# Designing an antibody Fv against a Streptomyces carrier domain-containing protein

Target, a carrier domain-containing protein from unclassified Streptomyces (possibly one domain of it): MSVSKQAFTDERAPYDEFMKELWAEVLGVEIDYDRGFLDNGGDSFRAVQIVNRVFEETGKEIDYLDVLEAQSPGALSRLLASAPSGR

Starting Fv, with each chain numbered sequentially: VH: QVQLKESGPGLVAPSQSLSITCTVSGFSLSSRAVHWVRQPPGKGLEWLGIILDDGLTFYDSALMSRLSISKDNSKSQVFLKMNSLQSTDTAMYYCASLKGISRYGDDYWGQGTLVTVSA VL: DVLMTQTPLSLPVSLGDQASISCRSSQILSLSNSNIFLEWYLQKPGQSPKLLIYKASNRASGVPDRFSGSGSGTDFTLKISGVEAEDLGVYYCFQSFKPPATFGGGTQLEIK

This is the structural model for those sequences.
Amino acid sequence: MSVSKQAFTDERAPYDEFMKELWAEVLGVEIDYDRGFLDNGGDSFRAVQIVNRVFEETGKEIDYLDVLEAQSPGALSRLLASAPSGR
Amino acid sequence: QVQLKESGPGLVAPSQSLSITCTVSGFSLSSRAVHWVRQPPGKGLEWLGIILDDGLTFYDSALMSRLSISKDNSKSQVFLKMNSLQSTDTAMYYCASLKGISRYGDDYWGQGTLVTVSA
Amino acid sequence: DVLMTQTPLSLPVSLGDQASISCRSSQILSLSNSNIFLEWYLQKPGQSPKLLIYKASNRASGVPDRFSGSGSGTDFTLKISGVEAEDLGVYYCFQSFKPPATFGGGTQLEIK
């Protein structure tokens, strides 16, 4: 299944719910959606997990450094929306 | 109460393989990563590798051709295997649960198990 | 890989003195100065390592305030004000920001 259609009413953010769910799953904690990946307990190994899961689910490639820099799941969702397909 | 405990062979002959088991309690392997670290006698700490909650692994670059980390979540066990042992692989071997790069609070380490590679 | 270089290798001090330990990384360990990814560990004789400092400057739980960390970029310092006998051991810097994770070579703190 591609990206969930459970996104916000703002159509510029089609991956918001996908990214929120992915961070919660990978980090294994309740996510503060106004904080970044690192502030939610992320690390470089977990960031690689995010990259792998994003490619598996969407076919898009992002850099694990982009995950580490993300200031919210929404920020990474927007980056993913503009990312090229690597299939 | 988080605990990690390593169990290894003690003495191993050169060219043979090493197998060490890390048994964990107080957390689930499906929710936390486990690191392996070794320390040759009288020398510093050397990071060996990590296995993540989903089974993804990363290894030290110099050792990755000889090293394998796996786990059994249902038994709460993590396994370290190393092939083609040499005397320079003699070390105290630790497993540890470290809380990532943004971490604060508690890391947990096993007591370590000494492995001696000797003819 | 990120090379972590510690100096000095051995640091003899008198009780009550300040000790200063340096760690230099071959690559930058932060995305910005507020997110610095460098840890310090202490390994006392016969024990497993214990975390002292995370994110370059934050003391782990139970660590006395005589321990302080600082630095950014590639240069980091651990300072111990008023060294006590219980501080004896080997200090390691550590990074897991850029895989694979790496330790520094260690600094042996010795009490004269």
């Amino acid at each position: 299944m591609s990206v969930s259609k459970q996104a916000f009413t703002d159509e510029r953010a089609p991956y918001d719910e996908f990214m929120k769910e992915l961070w919660a799953e990978v980090l294994g904690v309740e996510i503060d959606y106004d904080r970044g990946f690192l502030d939610n307990g992320g690390d470089s190994f977990r960031a690689v997990q995010i990259v792998n899961r994003v490619f598996e689910e969407t076919g898009k490639e992002i850099d694990y450094l982009d995950v580490l820099e993300a200031q919210s799941p929404g920020a990474l969702s927007r980056l993913l929306a503009s990312a090229p397909s690597g299939r | 109460q988080v605990q990690l405990k390593e169990s290894g062979p003690g003495l191993v002959a050169p060219s043979q393989s090493l197998s060490i088991t890390c048994t964990v309690s107080g957390f689930s392997l499906s929710s936390r990563a486990v690191h392996w670290v070794r320390q040759p006698p009288g020398k510093g700490l050397e990071w060996l590798g990590i296995i993540l909650d989903d089974g993804l692994t990363f290894y030290d670059s110099a050792l990755m051709s000889r090293l394998s980390i796996s786990k059994d979540n249902s038994k709460s066990q993590v396994f370290l295997k190393m092939n083609s042992l040499q005397s320079t692989d003699t070390a105290m071997y630790y497993c540890a649960s470290l809380k990532g790069i943004s971490r604060y609070g508690d890391d947990y380490w096993g007591q370590g198990t000494l492995v001696t590679v000797s003819a | 890989d990120v090379l972590m270089t510690q100096t000095p290798l051995s640091l003899p001090v008198s009780l009550g003195d300040q000790a200063s330990i340096s760690c230099r990384s071959s690559q930058i360990l932060s995305l910005s100065n507020s997110n610095i990814f460098l840890e310090w560990y202490l390994q006392k004789p016969g024990q497993s390592p214990k975390l002292l400092i995370y994110k370059a400057s934050n003391r782990a739980s139970g660590v006395p305030d005589r321990f302080s960390g600082s630095g950014s970029g590639t240069d980091f310092t651990l300072k111990i004000s008023g060294v006590e006998a219980e501080d004896l051991g080997v200090y390691y810097c550590f990074q897991s920001f850029k895989p694979p994770a790496t330790f520094g070579g260690g600094t042996q703190l010795e009490i004269k």

Every structure and effect on binding described here comes from computation, not experiment.

## Variant 1

Q: What follows from three VH mutations: L to Y at position 52, F to Y at 58 and I to L at 101?

A: They are expected to hurt and are dropped. Neither this variant nor the starting design can be placed reliably on the target, so contacts offer no explanation.

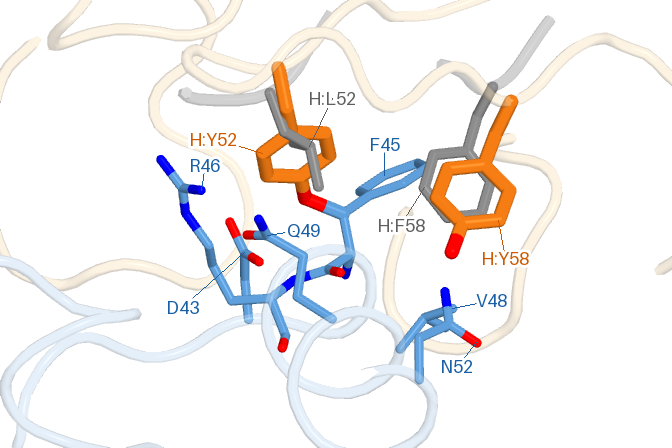
VH L to Y at 52 and F to Y at 58, with old side chains gray, new ones orange and target residues, including F45, R46 and V48, blue. Only one of the repeated predictions is pictured each time, with dashes for its possible hydrogen bonds; the text goes by what most predictions agree on, which may be fewer bonds.

## Variant 2

Q: What about L to F at VH position 56 with F to L at VL position 97?

A: The pair is expected to help greatly and becomes the best design so far. A credible pose emerges, with VH F56 grazing target Q49 and N52 and the VL L97 backbone hydrogen-bonding to target Y64. Either mutation could be responsible.

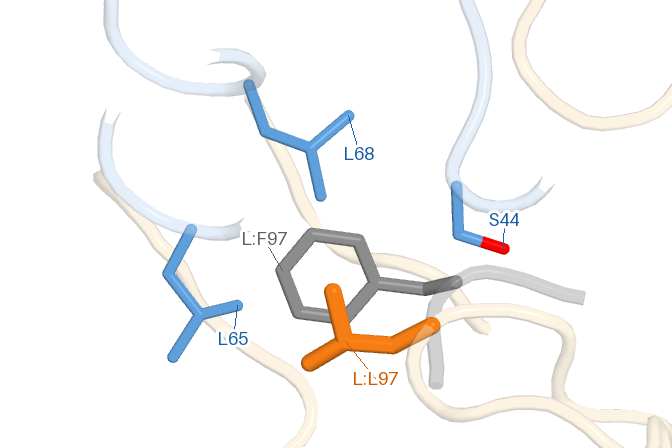
VL F to L at 97, with target S44, L65 and L68.

## Variant 3

Q: How do D to N at VH position 54 and S to V at VL position 96 fare?

A: They are expected to help, and both carry forward. VH N54 keeps the hydrogen bond to target Q49 and adds one to the target V26 backbone, plausibly because an amide can donate where a carboxylate cannot. VL V96 retains a backbone bond to target S44, while VH S102 gains contacts with target L38 and G42.

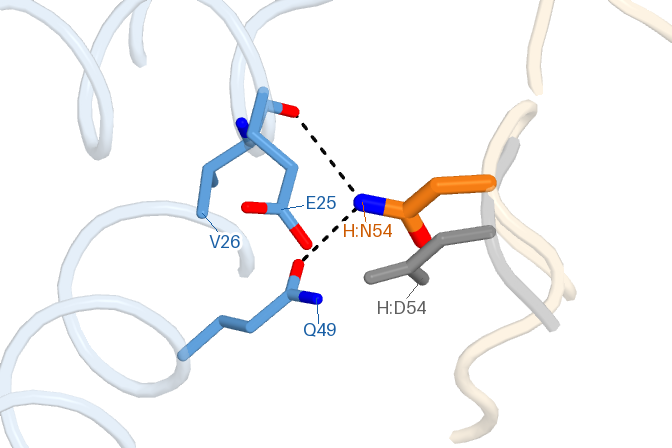
VH D to N at 54, with target E25, V26 and Q49.

## Variant 4

Q: Suppose VH takes I to L at position 101 and R to H at 103, and VL takes F to V at 37?

A: Little change is expected, and none is kept. VH L101 still meets target D43. VH H103 gives up bonds to the target backbone at L27 and G41, and VL V37 leaves target L38 and L68. Relieving the repulsion between VH R103 and target R46 may offset these losses.

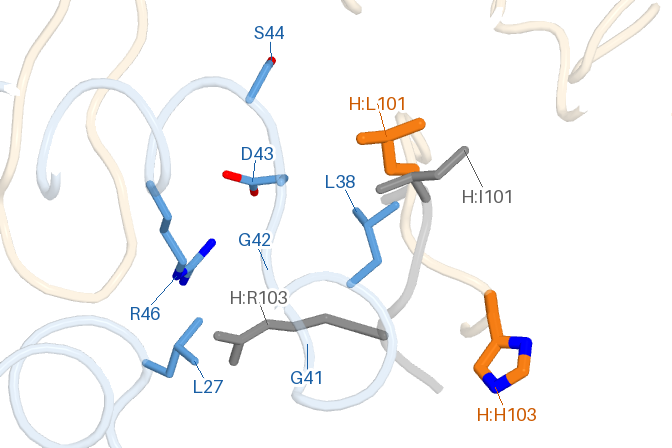
VH I to L at 101 and R to H at 103, with target L27, G41, D43 and R46.

## Variant 5

Q: What comes of F to Y at VH position 56 and N to H at VL position 35?

A: Predicted binding stays level, so neither is adopted. Like their predecessors, VH Y56 rests against target Q49 and VL H35 against target L38.

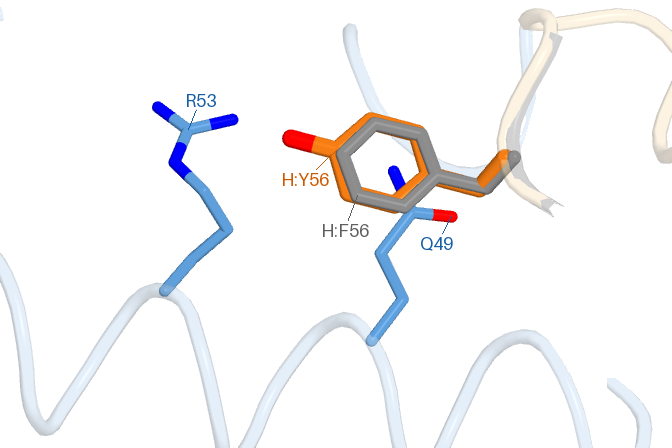
VH F to Y at 56, with target Q49 and R53.

## Variant 6

Q: What if D to L at VH position 106 joins V to T at VL 96 and K to R at VL 98?

A: The trio is expected to help and gives the new best design so far. Contacts do not clearly explain why. VH 106 has no stable target contact either way, VL T96 keeps its backbone bond to target S44, and VL R98 only brushes target Y64 and L65. Elsewhere, VH F56 gains target V48, while VH I101 and S102 lose contacts.

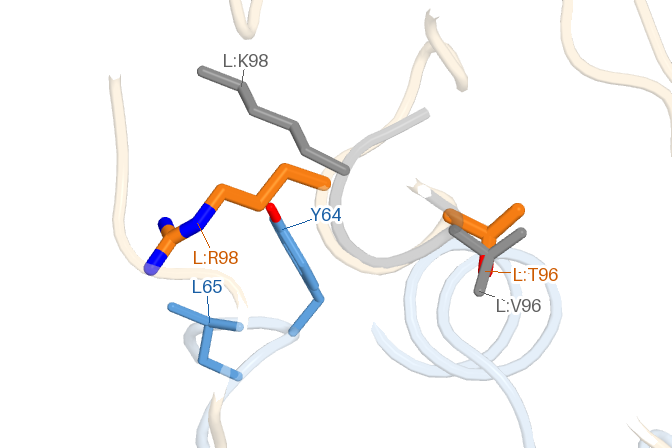
VL V to T at 96 and K to R at 98, with target Y64 and L65.

## Variant 7

Q: In VH, what do D to R at position 53, S to G at 102 and Y to G at 104 do?

A: They are expected to hurt badly and are discarded. VH D53, in CDR-H2, forms a salt bridge with target R46. Arginine forfeits it and turns to target E25, L27 and G28. The charge reversal is a likely cause, though the glycines may contribute.

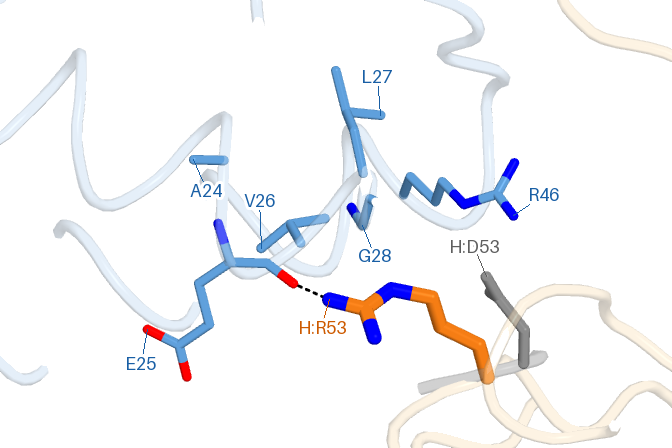
VH D to R at 53, with target E25, L27, G28 and R46.

## Variant 8

Q: And D to R at VH position 53 with N to S at VL position 33?

A: This is also expected to hurt severely and is dropped. VH R53 sits near the like charge of target R46, and the pose shifts. VL 33 makes no lasting contact before or after, which points to the lost salt bridge.

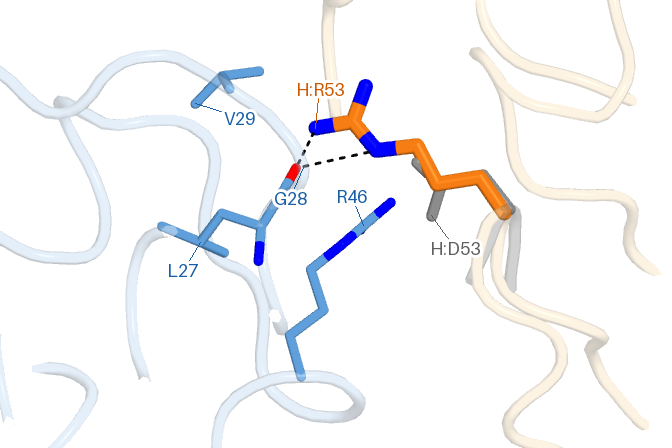
VH D to R at 53, with target L27 and R46.

## Variant 9

Q: How does L to S at VH position 52 combine with F to W at VL position 37?

A: The combination is expected to hurt greatly and is set aside. VH L52 nestles against target F45 and R46, whereas serine only skims R46. VL W37 still contacts target L38, so lost hydrophobic packing at VH 52 seems the likelier cause.

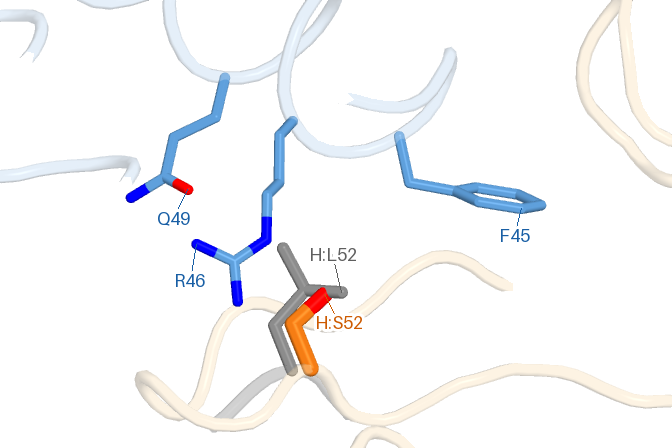
VH L to S at 52, with target F45, R46 and Q49.

## Variant 10

Q: What about S to T at VH position 102, T to Q at VL 96 and P to G at VL 99?

A: These are expected to hurt sharply and are not kept. VL P99, in CDR-L3, lies against target S44, F45 and Y64. Glycine loses all of this and may loosen the loop. VL Q96 preserves the backbone bond to target S44, and VH 102 stays unengaged.

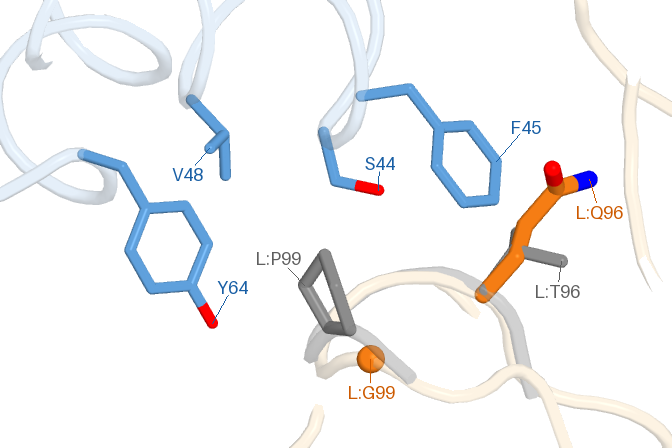
VL P to G at 99 and T to Q at 96, with target S44, F45 and Y64.

## Variant 11

Q: Suppose VH takes F to L at position 56 and I to L at 101, and VL takes L to F at 97?

A: The set is expected to hurt badly and is rejected. VH L56 keeps target Q49 but loses V48, and VH L101 has no stable contact. VL F97 gains target L68 and a backbone bond to target S44, while VL T96 loses its own. Either reversion could be to blame.

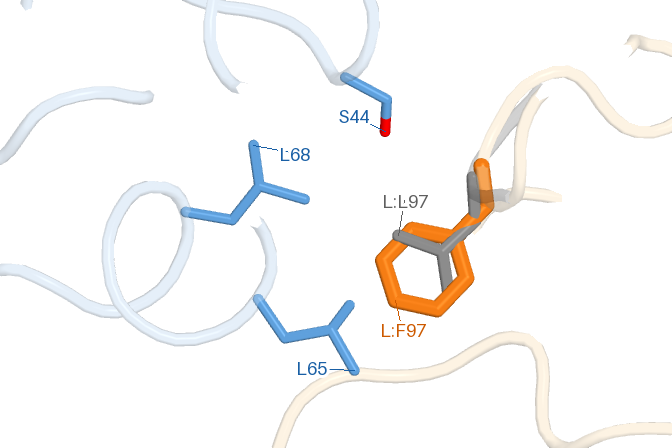
VL L to F at 97, with target S44, L65 and L68.

## Variant 12

Q: What results from I to E at VH position 50 and F to I at VL position 37?

A: They are expected to hurt severely and are dropped. No reliable pose remains. Beforehand, VH I50 touches target F45 and VL F37 touches target L38. A charge beside the F45 ring is plausibly costly, but the mutations cannot be separated.

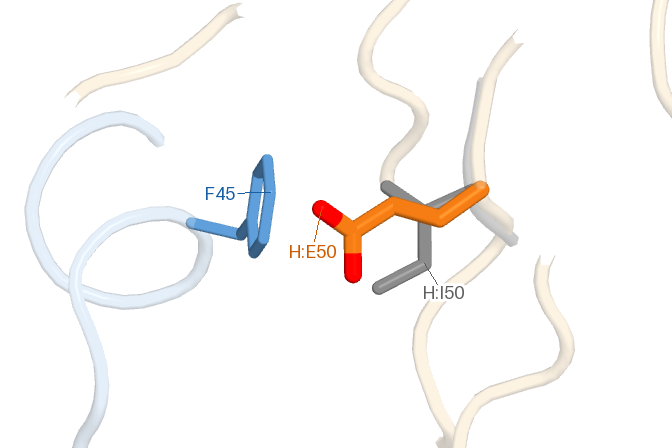
VH I to E at 50, overlaid on the earlier design's pose, with target F45.

## Variant 13

Q: In VH, how do I to G at position 101 and S to G at 102 fare?

A: They are expected to make little difference, and the best design so far stands. Neither CDR-H3 position holds the target steadily before or after, so these side chains appear dispensable.

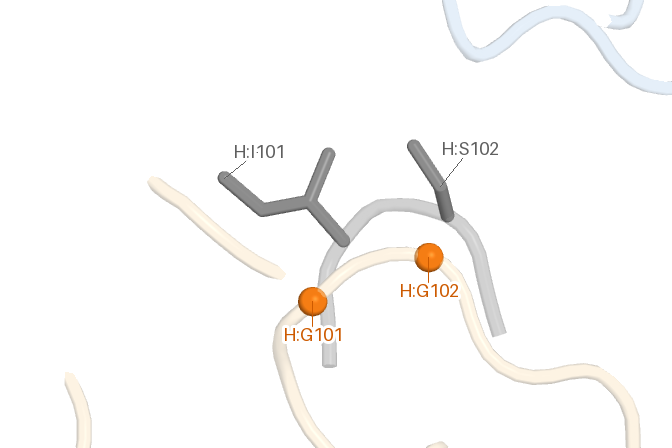
VH I to G at 101 and S to G at 102, with the old binder overlaid on the new pose and no target residue near enough to draw.

## Variant 14

Q: What if VH pairs F to L at position 56 with S to G at 102?

A: This is expected to hurt greatly and is discarded. VH L56 again loses target V48, and VH N54 loses its bond to target V26. VH G102 merely grazes target G41 and is tolerated in variant 13, suggesting that the missing aromatic ring matters most.

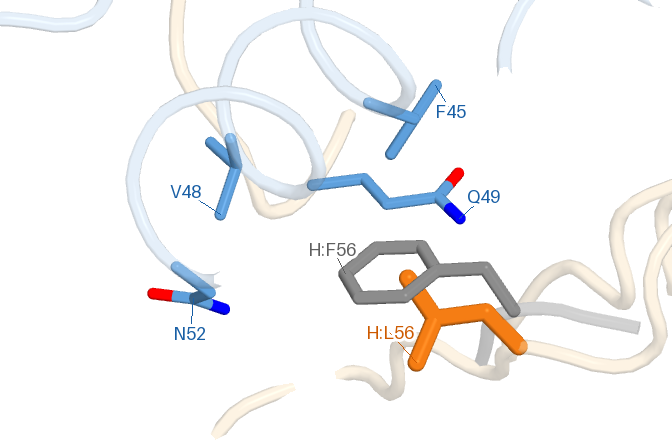
VH F to L at 56, with target V48 and Q49.

## Variant 15

Q: What do H to F at position 35 and L to W at 52 do in VH?

A: They are expected to hurt badly, and neither stays. VH F35, in CDR-H1, loses a light touch on target F45. VH W52 trades target F45 for D43 and still meets R46, but the VH D53 salt bridge disappears, perhaps through crowding.

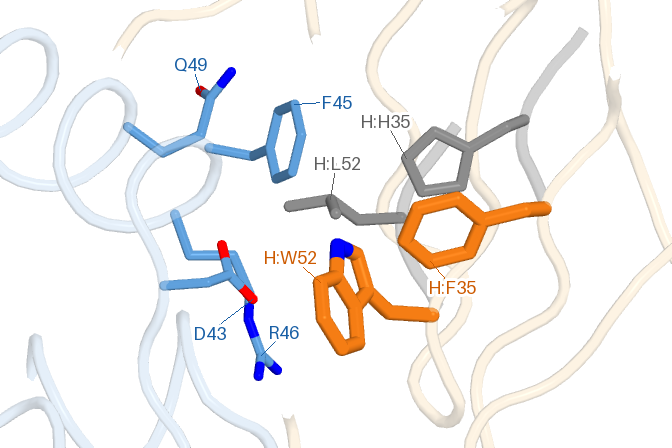
VH L to W at 52 and H to F at 35, with target D43, F45 and R46.

## Variant 16

Q: What comes of D to R at VH position 53 with S to G at VH 102?

A: The pair is expected to hurt sharply and is rejected. VH R53 again exchanges the salt bridge for target E25, L27 and G28, while VH G102 brushes target G41. Every variant with this arginine fares poorly, implicating the charge reversal.

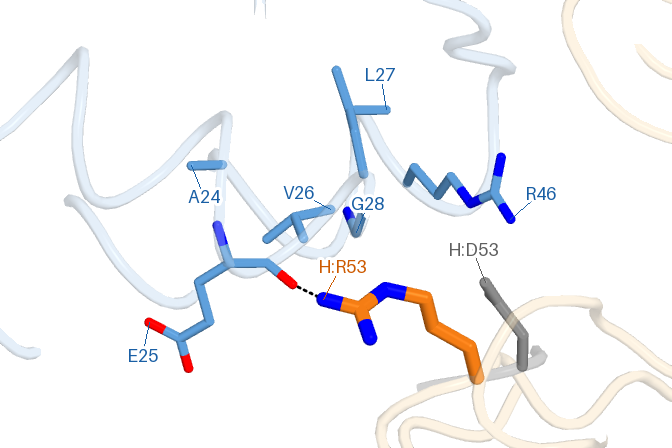
VH D to R at 53, with target E25, L27, G28 and R46.

## Variant 17

Q: How about N to D at VH position 54 and G to F at VH 100?

A: These are expected to hurt greatly and are dropped. VH D54 bonds to target Q49 but not the V26 backbone, and VH F56 loses target V48. This fits a need for a donor, although VH F100, which has no stable target contact, may disturb its loop.

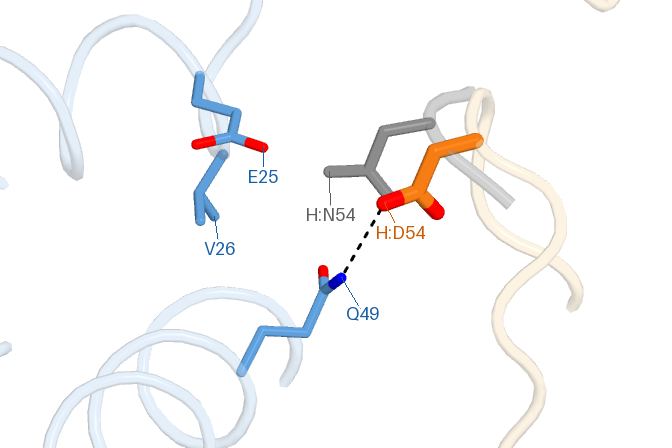
VH N to D at 54, with target E25, V26 and Q49.

## What this target wants from a binder

Variant 6 is the overall best, with predicted binding far better than the start. Its mutations give N54, F56 and L106 in VH, and T96, L97 and R98 in VL.

Final Fv: VH: QVQLKESGPGLVAPSQSLSITCTVSGFSLSSRAVHWVRQPPGKGLEWLGIILDNGFTFYDSALMSRLSISKDNSKSQVFLKMNSLQSTDTAMYYCASLKGISRYGLDYWGQGTLVTVSA VL: DVLMTQTPLSLPVSLGDQASISCRSSQILSLSNSNIFLEWYLQKPGQSPKLLIYKASNRASGVPDRFSGSGSGTDFTLKISGVEAEDLGVYYCFQTLRPPATFGGGTQLEIK

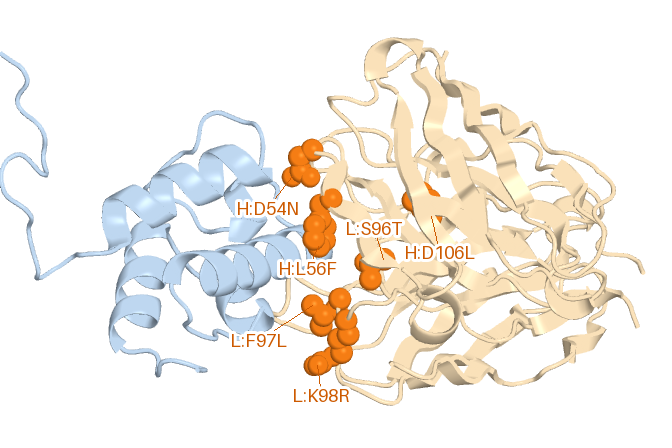
The final complex, with the target pale blue, the binder pale orange and side chains that differ from the start as orange spheres.

The predictions favor a hydrophobic cradle for target F45, formed by VH W47, I50, L52 and F58 with VL P99. Beside it, they favor an acid at VH 53 for target R46, an amide at VH 54 for target V26 and Q49, and an aromatic ring, F or Y, at VH 56 near target V48 and Q49.

VL L31, F37 and L97 add packing against target E69, L38 and L65, respectively. VL 96 bonds to target S44 through its backbone, a contact that several side chains support.

The predictions argue against arginine at VH 53, a much smaller or larger residue at VH 52, leucine at VH 56, an acid at VH 50 and glycine at VL 99. Each preference is an inference, since no mutation is tested alone.